The binder covers a patch of a DUF86 domain-containing protein from Bacteroidota, made up of a short loop with several acidic residues, the helix ends on either side of it, and one face of a helix from later in the chain. The binder is an antibody Fv, numbered sequentially along VH and along VL. Every structure and binding effect here is a computed prediction, however plausible, and none has been measured.

Target sequence: MKRNLGDRERLLHILEAIENIESFLESIDFDEFIGSKLHRAATERQLEIIGEATAAISDELKAKYAEVEWQPIKRFRNIIVHEYFGISIQILWGVVQKELPILKAQIQQIIKDLN

Starting design: VH: QVQLQQSDAELVKPGASVKISCKASGYIFTKYAMHWVKQKPEQGLEWIGYIDFNNGKIKYNEKFKGKATLTADKSSSTAYMQLNSLTSEDSAVYFCKMGKFEYWGQGTTLTVSS VL: DIVMTQSQKFMSTSLGNRVSVTCKASQNILYTLAWFQQKPGQSPKTLIYSASTRFSGVPDRFTGSGSGTDFTLTINNVQSEDLAEYFCQQYFTSPYTFGGGTKLEIK

Predicted starting complex, target first:
């Protein structure tokens, strides 16, 4: 019998991945981010985890919180692929700096509501 | 709740050194770098540098290299800034700050008597 | 070094009004800008990060906008407790420089 992960556990995985990115980049400014394939690759892996976990959230929860971007996985893949070719580093930085804080707050509120 | 408790005000002589402490509580100390900022009324705010407690990375504003030395004690969740060869230009309020922008300490006033 | 310019040193307003504090960077800093509030005799407190994201516990009447070189902190429905000095700081590249500050008076 396959184990079905609940929405709460998936939300916690999203939150953990965001927090990992925050930890990886705590002492990293944009100049350093450009120069570090290691930090970019680590960030990209966590974005893939976020994309996978958001896709796996139930349709019922997604409908209840429609303001959340639940299907970012194709967009994240496009950023990661184009990051390899340069111009996407600014876009990747923007996702981390602008979009992830919004998502984090949304996920934290949903977790709170489920309690 | 996050708290950054700085050491008391200091009155010191020119040429001396001082060590300002910043004790952190209410968060995982190693998750955030500790930044230090100087404030003078007429010169505003100046970023001094940071220390990252997880990996030991330290970065200084070039203006403060040789003036400031940043250290930390993980076991006590305390960051330190030592200021050397003090002059009247070092009289200011000094803040510790958790991370790039998160929380500020209460400040430590340094007065260098001349 | 990136120069952060707050062209208005002082601003005066009345309760309930809307005010805007500006900050200009000498080069493109994307979104990597924070706004701080410092009340008289107190340490700074964080209002906004990433140009437009409110920090935890900050009232909705504080909003940030802009990107690149031109940034604005807007205070809607100004309250008496908003008497403070407001600073921007870039964290795009070291040294992480501050604006000169804008002191808000409330009549």
């Amino acid at each position: 019998m396959k184990r079905n992960l609940g929405d709460r556990e998936r939300l916690l995985h999203i939150l953990e991945a965001i927090e990992n990115i925050e930890s990886f980049l705590e002492s990293i400014d944009f100049d350093e981010f450009i120069g570090s394939k290691l930090h970019r690759a680590a960030t990209e892996r966590q974005l893939e985890i976020i994309g996978e976990a958001t896709a796996a959230i139930s349709d019922e929860l997604k409908a209840k919180y429609a303001e959340v971007e639940w299907q970012p996985i194709k967009r994240f893949r496009n950023i990661i692929v184009h990051e390899y070719f340069g111009i996407s580093i600014q876009i990747l930085w923007g996702v981390v700096q602008k979009e992830l804080p919004i998502l984090k707050a949304q996920i934290q509120q949903i977790i709170k509501d489920l309690n | 709740q996050v708290q950054l408790q700085q050491s008391d005000a200091e009155l010191v002589k020119p040429g001396a050194s001082v060590k300002i402490s910043c004790k952190a509580s209410g968060y995982i100390f190693t998750k955030y770098a500790m930044h230090w900022v100087k404030q003078k009324p007429e010169q505003g705010l100046e970023w001094i540098g940071y220390i990252d407690f997880n990996n030991g990375k330290i970065k200084y504003n070039e203006k403060f290299k040789g003036k400031a030395t940043l250290t930390a004690d993980k076991s006590s969740s305390t960051a330190y800034m030592q200021l050397n060869s003090l002059t009247s230009e070092d009289s200011a309020v000094y803040f510790c700050k958790m991370g790039k922008f998160e929380y500020w300490g209460q400040g430590t006033t340094l007065t260098v008597s001349s | 070094d990136i120069v952060m310019t707050q062209s208005q040193k002082f601003m005066s307003t009345s309760l309930g009004n809307r005010v805007s504090v500006t900050c200009k960077a000498s080069q493109n800093i994307l979104y990597t800008l924070a706004w701080f509030q410092q009340k008289p005799g107190q340490s700074p407190k964080t209002l906004i990060y990433s140009a437009s994201t409110r920090f935890s516990g900050v009232p909705d009447r504080f909003t940030g906008s802009g990107s690149g070189t031109d940034f604005t902190l807007t205070i809607n429905n100004v309250q008496s407790e908003d008497l403070a000095e407001y600073f921007c700081q870039q964290y795009f590249t070291s040294p992480y420089t501050f604006g000169g500050g804008t002191k808000l008076e409330i009549k």

In the starting model, VH holds the target loop around Glu26 and Ser27, and its Lys57 and Lys59 pair with nearby acidic residues. VL meets target Asp29 and Phe30 through CDR-L3, and the later helix mainly through CDR-L1 and CDR-L2. Each trial is made on the reference, the best design so far, and compared with it.

## Trial 1: VL 91

With phenylalanine in place of VL Tyr91, in CDR-L3, predicted affinity is lower. The tyrosine only grazes target Asp29 and Gln97, and phenylalanine just as lightly brushes Asp29 and Phe30. VL Thr93 gains packing on target Asp31, while VH Lys100 loses its hydrogen bond to the target Leu25 backbone. The hydroxyl may matter indirectly, and the tyrosine stays.

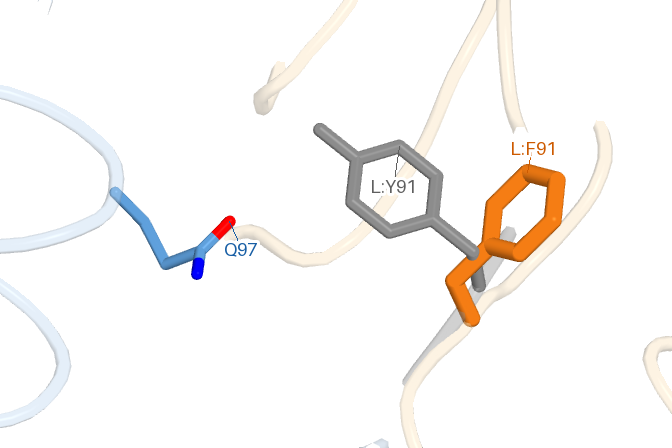
Phenylalanine in place of VL Tyr91 near target Gln97, with the old side chain gray, the new one orange and the target blue. Each close-up shows one of several predicted models, with close polar atoms joined by dashes; the discussion ignores those that don't recur across predictions.

## Trial 2: VH 50

Tryptophan in place of VH Tyr50, in CDR-H2, scores far below the reference. The tyrosine lies against target Ser27 and hydrogen-bonds to its backbone. With tryptophan, the complex cannot be modelled with confidence. The larger ring may not fit beside the loop, and the swap is dropped.

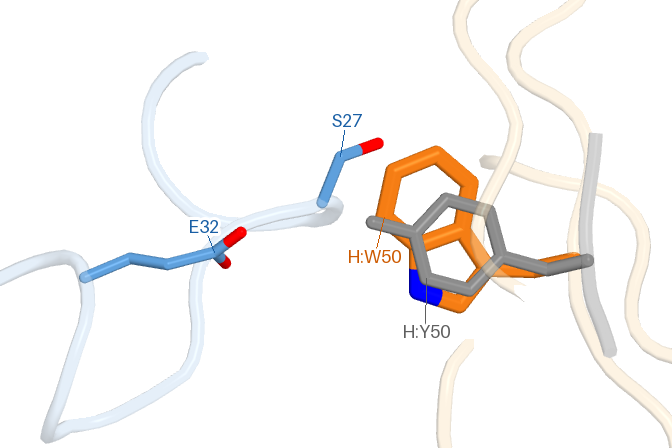
Tryptophan in place of VH Tyr50, with target Ser27 and Glu32.

## Trial 3: VL 92

Tryptophan in place of VL Phe92, in CDR-L3, reduces predicted binding. It keeps the backbone hydrogen bond and packing with target Phe30 and also reaches Trp93, while VL Thr93 picks up target Asp29. However, VL Leu30, Tyr31 and Thr32 lose packing on target Phe30, Gly94 and Trp93 respectively. The extra bulk seems to displace CDR-L1, so phenylalanine remains.

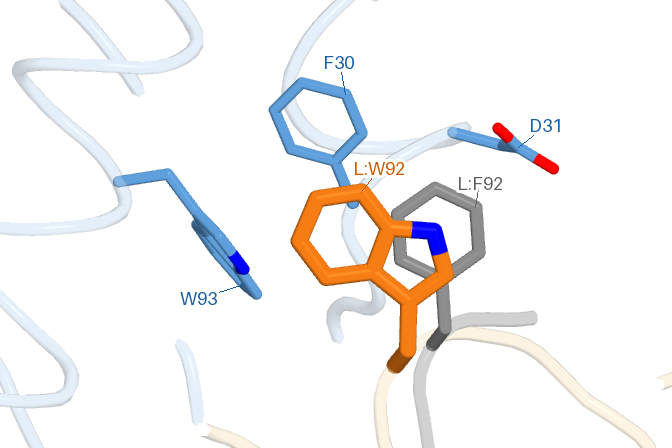
Tryptophan in place of VL Phe92, with target Phe30, Asp31 and Trp93.

## Trial 4: VH 102 and VL 50

Serine in place of VH Glu102, together with asparagine in place of VL Ser50, scores above the reference. Neither residue at VH 102, in CDR-H3, contacts the target consistently. In CDR-L2, asparagine keeps the hydrogen bond to the target Gln97 backbone but loses the one to Lys98. CDR-L3 gains contacts with target Asp31, while others with Leu25, Trp93 and Pro101 disappear.

Removing a negative charge may help near an acidic loop, but neither swap can be credited alone. Both enter the reference.

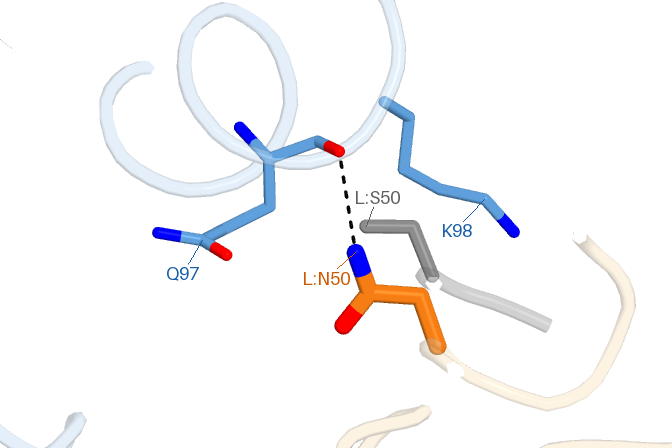
Asparagine in place of VL Ser50, with target Gln97 and Lys98.

## Trial 5: VH 50 and 99

Serine in place of VH Tyr50 and tyrosine in place of VH Gly99 give much lower predicted affinity. Serine loses the hold on target Ser27, and position 99, in CDR-H3, only skims target Glu26 either way. VH Lys31 gains a salt bridge to target Glu19 and VH Lys59 a bond to the Ser27 backbone, without making up the loss. Lost packing at 50 or crowding at 99 could be responsible, and neither swap is kept.

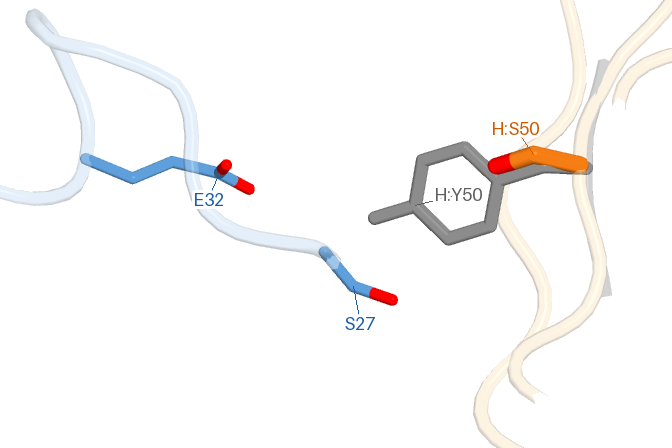
Serine in place of VH Tyr50, with target Ser27 and Glu32.

## Trial 6: VL 91 and 96

Predicted binding is reduced by arginine in place of VL Tyr91 combined with phenylalanine in place of VL Tyr96, both in CDR-L3. Despite its charge, arginine stays at the fringe of target Asp29. Phenylalanine still rests on Asp29 but has no hydroxyl to bond with it. VH Lys59 and Lys100 gain polar contacts with the loop, while CDR-L3 loses some with target Asp31. The missing hydroxyl is a plausible cause, though not an isolated one. Both tyrosines stay.

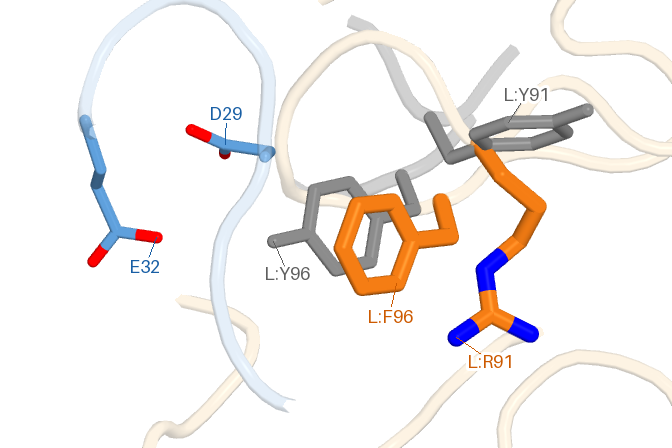
Arginine in place of VL Tyr91 and phenylalanine in place of VL Tyr96, with target Asp29 and Glu32.

## Trial 7: VH 100 and VL 50

With histidine in place of VH Lys100 and glutamate in place of VL Asn50, the design scores far below the reference. The lysine and asparagine bond to the backbone of target Ile28 and Gln97 respectively, and without them no reliable binding geometry emerges. Histidine lacks lysine's reach and glutamate cannot donate to a carbonyl, so either could contribute. The pair is discarded.

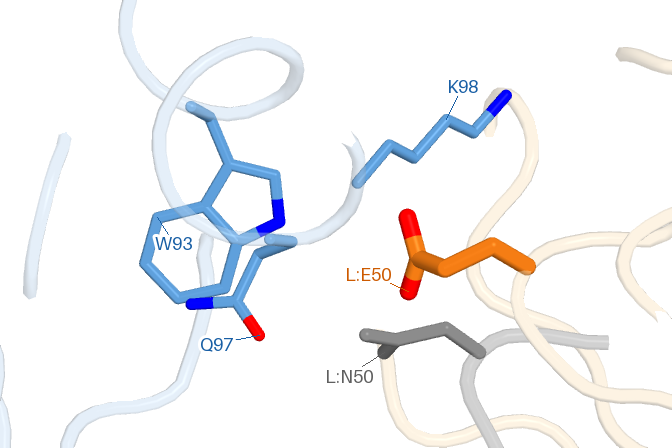
Glutamate in place of VL Asn50, with target Trp93, Gln97 and Lys98.

## Trial 8: VH 52

For asparagine in place of VH Asp52, in CDR-H2, predicted affinity is far lower. The aspartate packs against target Ser27 and hydrogen-bonds to it, whereas the variant's placement is uncertain. The contacts do not explain why so similar a side chain has so large an effect. Aspartate is retained.

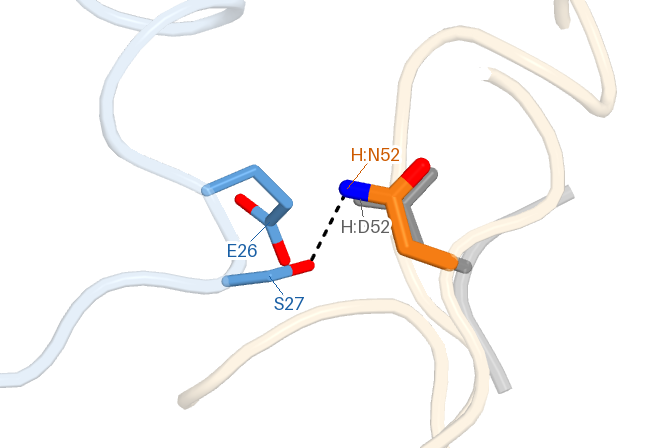
Asparagine in place of VH Asp52, with target Glu26 and Ser27.

## Trial 9: VL 93

Serine in place of VL Thr93, in CDR-L3, leaves predicted binding essentially unchanged. Both residues touch target Asp31 and hydrogen-bond to it, which suggests that the methyl group adds little. The reference keeps threonine.

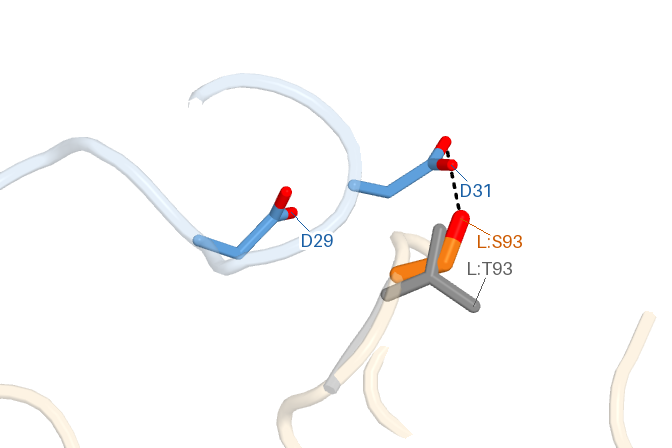
Serine in place of VL Thr93, with target Asp29 and Asp31.

## Trial 10: VH 57 and VL 31

Histidine in place of VH Lys57 and threonine in place of VL Tyr31 greatly reduce predicted binding. In CDR-H2, histidine loses the salt bridge to target Glu32 and the bond to the Ser27 backbone. In CDR-L1, the tyrosine spans target Trp93, Gln97 and Lys98 and bonds to the Gly94 backbone, while threonine scarcely reaches Lys98. VL Thr32 regains packing on target Trp93, but both halves of the interface lose contacts, so the blame cannot be divided. Neither swap goes forward.

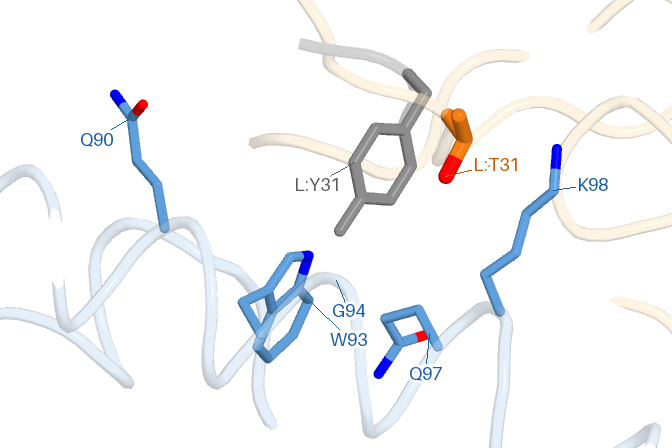
Threonine in place of VL Tyr31, with target Gln90, Trp93, Gly94, Gln97 and Lys98.

## Trial 11: VL 32

Aspartate in place of VL Thr32, in CDR-L1, gives higher predicted affinity. Threonine hardly meets target Trp93, but aspartate packs against it and forms a hydrogen bond, presumably accepting from the indole NH. VL Asn50 also engages target Gln97 more closely. These gains appear to outweigh contacts that VL Tyr31 loses with target Trp93 and Gly94, and VL Phe92 with Asp31. This design becomes the reference.

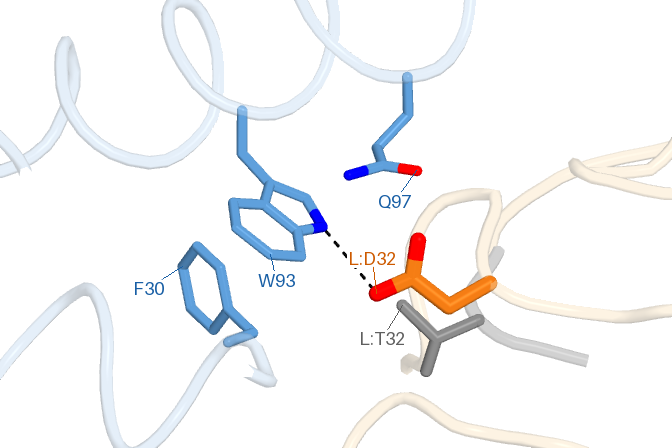
Aspartate in place of VL Thr32, with target Phe30, Trp93 and Gln97.

## Trial 12: VH 50

Predicted binding improves with isoleucine in place of VH Tyr50. Isoleucine gives up the hydrogen bond to the target Ser27 backbone but still packs on that residue. VH Lys100 recovers its bond to the target Leu25 backbone, and VL Ser94 loses one to Asp29. Taken with the tryptophan and serine trials, this suggests that packing by a moderately sized side chain matters more here than a hydroxyl. Isoleucine is carried forward.

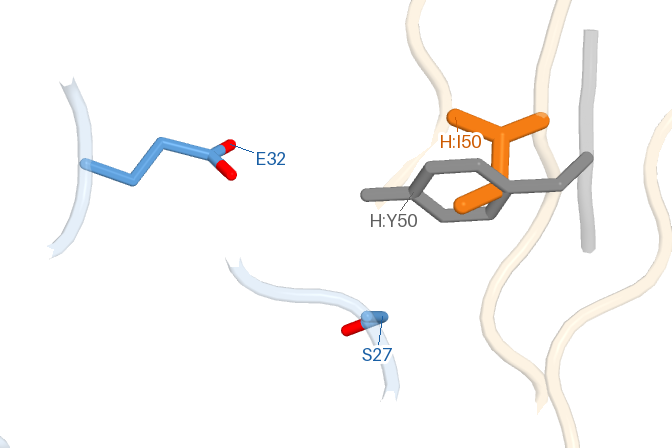
Isoleucine in place of VH Tyr50, with target Ser27 and Glu32.

## Trial 13: VH 52 and VL 32

Leucine in place of VH Asp52, paired with serine in place of VL Asp32, scores far below the reference. The aspartates bond to target Ser27 and Trp93 respectively, and the variant yields no dependable model of the complex. Leucine removes a like charge near target Glu26, but any benefit is swamped. Either swap could be at fault, and both aspartates stay.

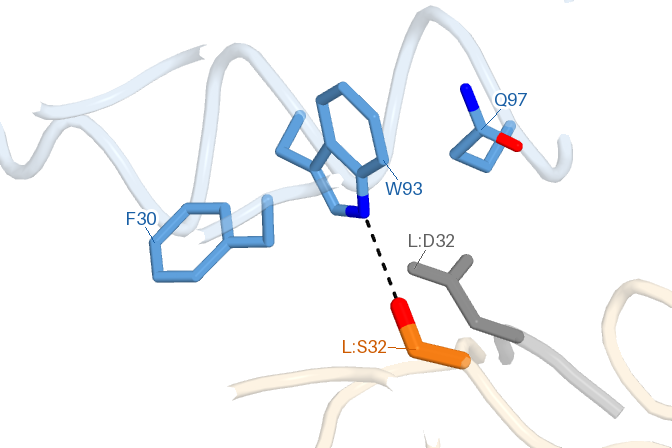
Serine in place of VL Asp32, with target Phe30, Trp93 and Gln97.

## Trial 14: VL 30 and 50

With serine in place of VL Leu30 and histidine in place of VL Asn50, predicted affinity is higher. In CDR-L1, serine gives up leucine's packing on target Phe30 and Gln90 and only brushes Trp93 and Gly94. Histidine lies against target Gln97 without asparagine's hydrogen bonds, while VL Asp32 now packs on Gln97 and bonds to it. The pair may let that aspartate settle against the helix, though their separate effects are unknown. Both join the reference.

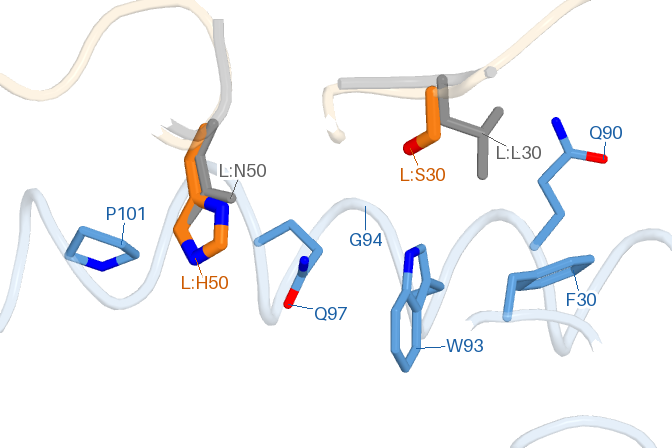
Serine in place of VL Leu30 and histidine in place of VL Asn50, with target Phe30, Gln90, Trp93, Gly94, Gln97 and Pro101.

## Trial 15: VH 52

Glycine in place of VH Asp52 lowers predicted affinity. The bond and packing with target Ser27 vanish, although VL Ser94 regains its backbone bond to target Asp29. Glycine may leave CDR-H2 too flexible, and it is not adopted.

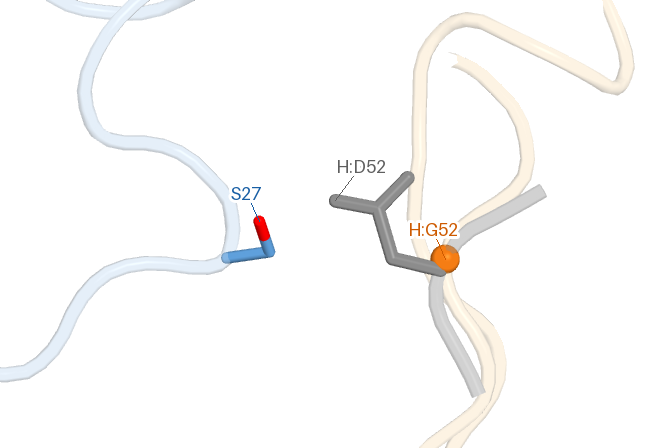
Glycine in place of VH Asp52, with target Ser27.

## Trial 16: VH 52

Alanine in place of VH Asp52 scores about level with the reference. It makes only glancing contact with target Ser27, while VH Lys57 gains packing on target Glu32 and VL Thr53 on Pro101. The aspartate's charge and hydrogen bond therefore seem dispensable, yet the contacts leave unexplained why alanine is tolerated and asparagine is not. The reference is unchanged.

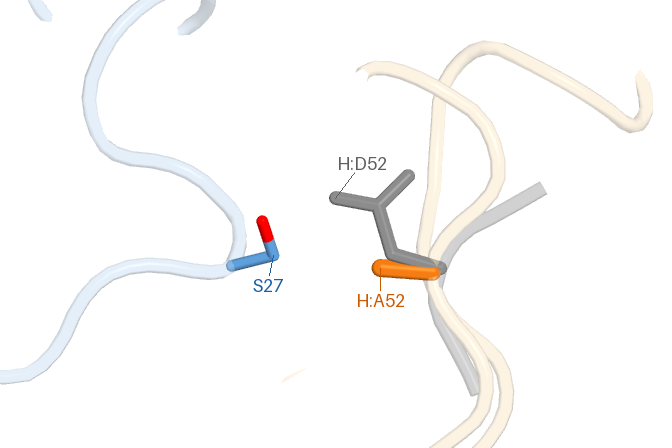
Alanine in place of VH Asp52, with target Ser27.

## The resulting design

The best design comes from trial 14. It scores far above the start, and its interface is modelled with confidence. It carries Ile50 and Ser102 in VH, and Ser30, Asp32 and His50 in VL.

Final design: VH: QVQLQQSDAELVKPGASVKISCKASGYIFTKYAMHWVKQKPEQGLEWIGIIDFNNGKIKYNEKFKGKATLTADKSSSTAYMQLNSLTSEDSAVYFCKMGKFSYWGQGTTLTVSS VL: DIVMTQSQKFMSTSLGNRVSVTCKASQNISYDLAWFQQKPGQSPKTLIYHASTRFSGVPDRFTGSGSGTDFTLTINNVQSEDLAEYFCQQYFTSPYTFGGGTKLEIK

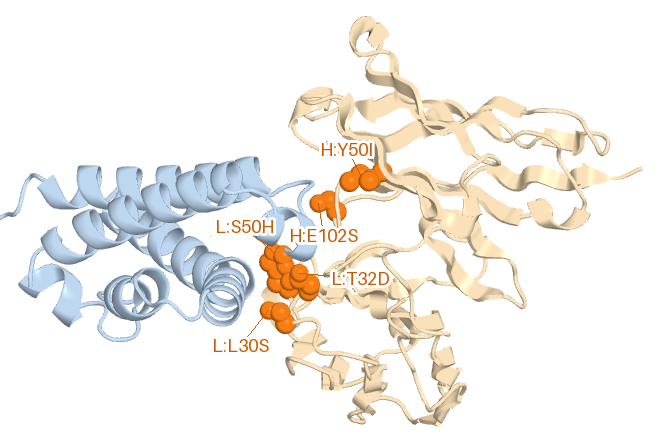
The final complex, with the target pale blue, the binder pale orange and the side chains that differ from the start as orange spheres.

## What the target wants

Along the target loop, the predictions favor compact hydrophobic packing on Ser27 from isoleucine at VH 50, with aspartate or alanine at VH 52. The best model also keeps lysines at VH 57 and 59 for target Glu32 and Asp29, and at VH 100 for the Leu25 and Ile28 backbone, though none is tested alone. In VL, it uses Phe92 against target Phe30, the Tyr96 hydroxyl for Asp29, and threonine at 93 for Asp31, where serine serves equally.

On the later helix, the predictions favor aspartate at VL 32, which bonds to target Trp93 and Gln97. Beside it, VL Tyr31 covers target Gly94 and Lys98, and VL Ser30 and His50 are favored as a pair.

They argue against tryptophan at VH 50 or VL 92, asparagine or glycine at VH 52, and phenylalanine at VL 91. Even a conservative swap can be costly on this surface, and an added contact is predicted to help only when the rest of the interface accommodates it.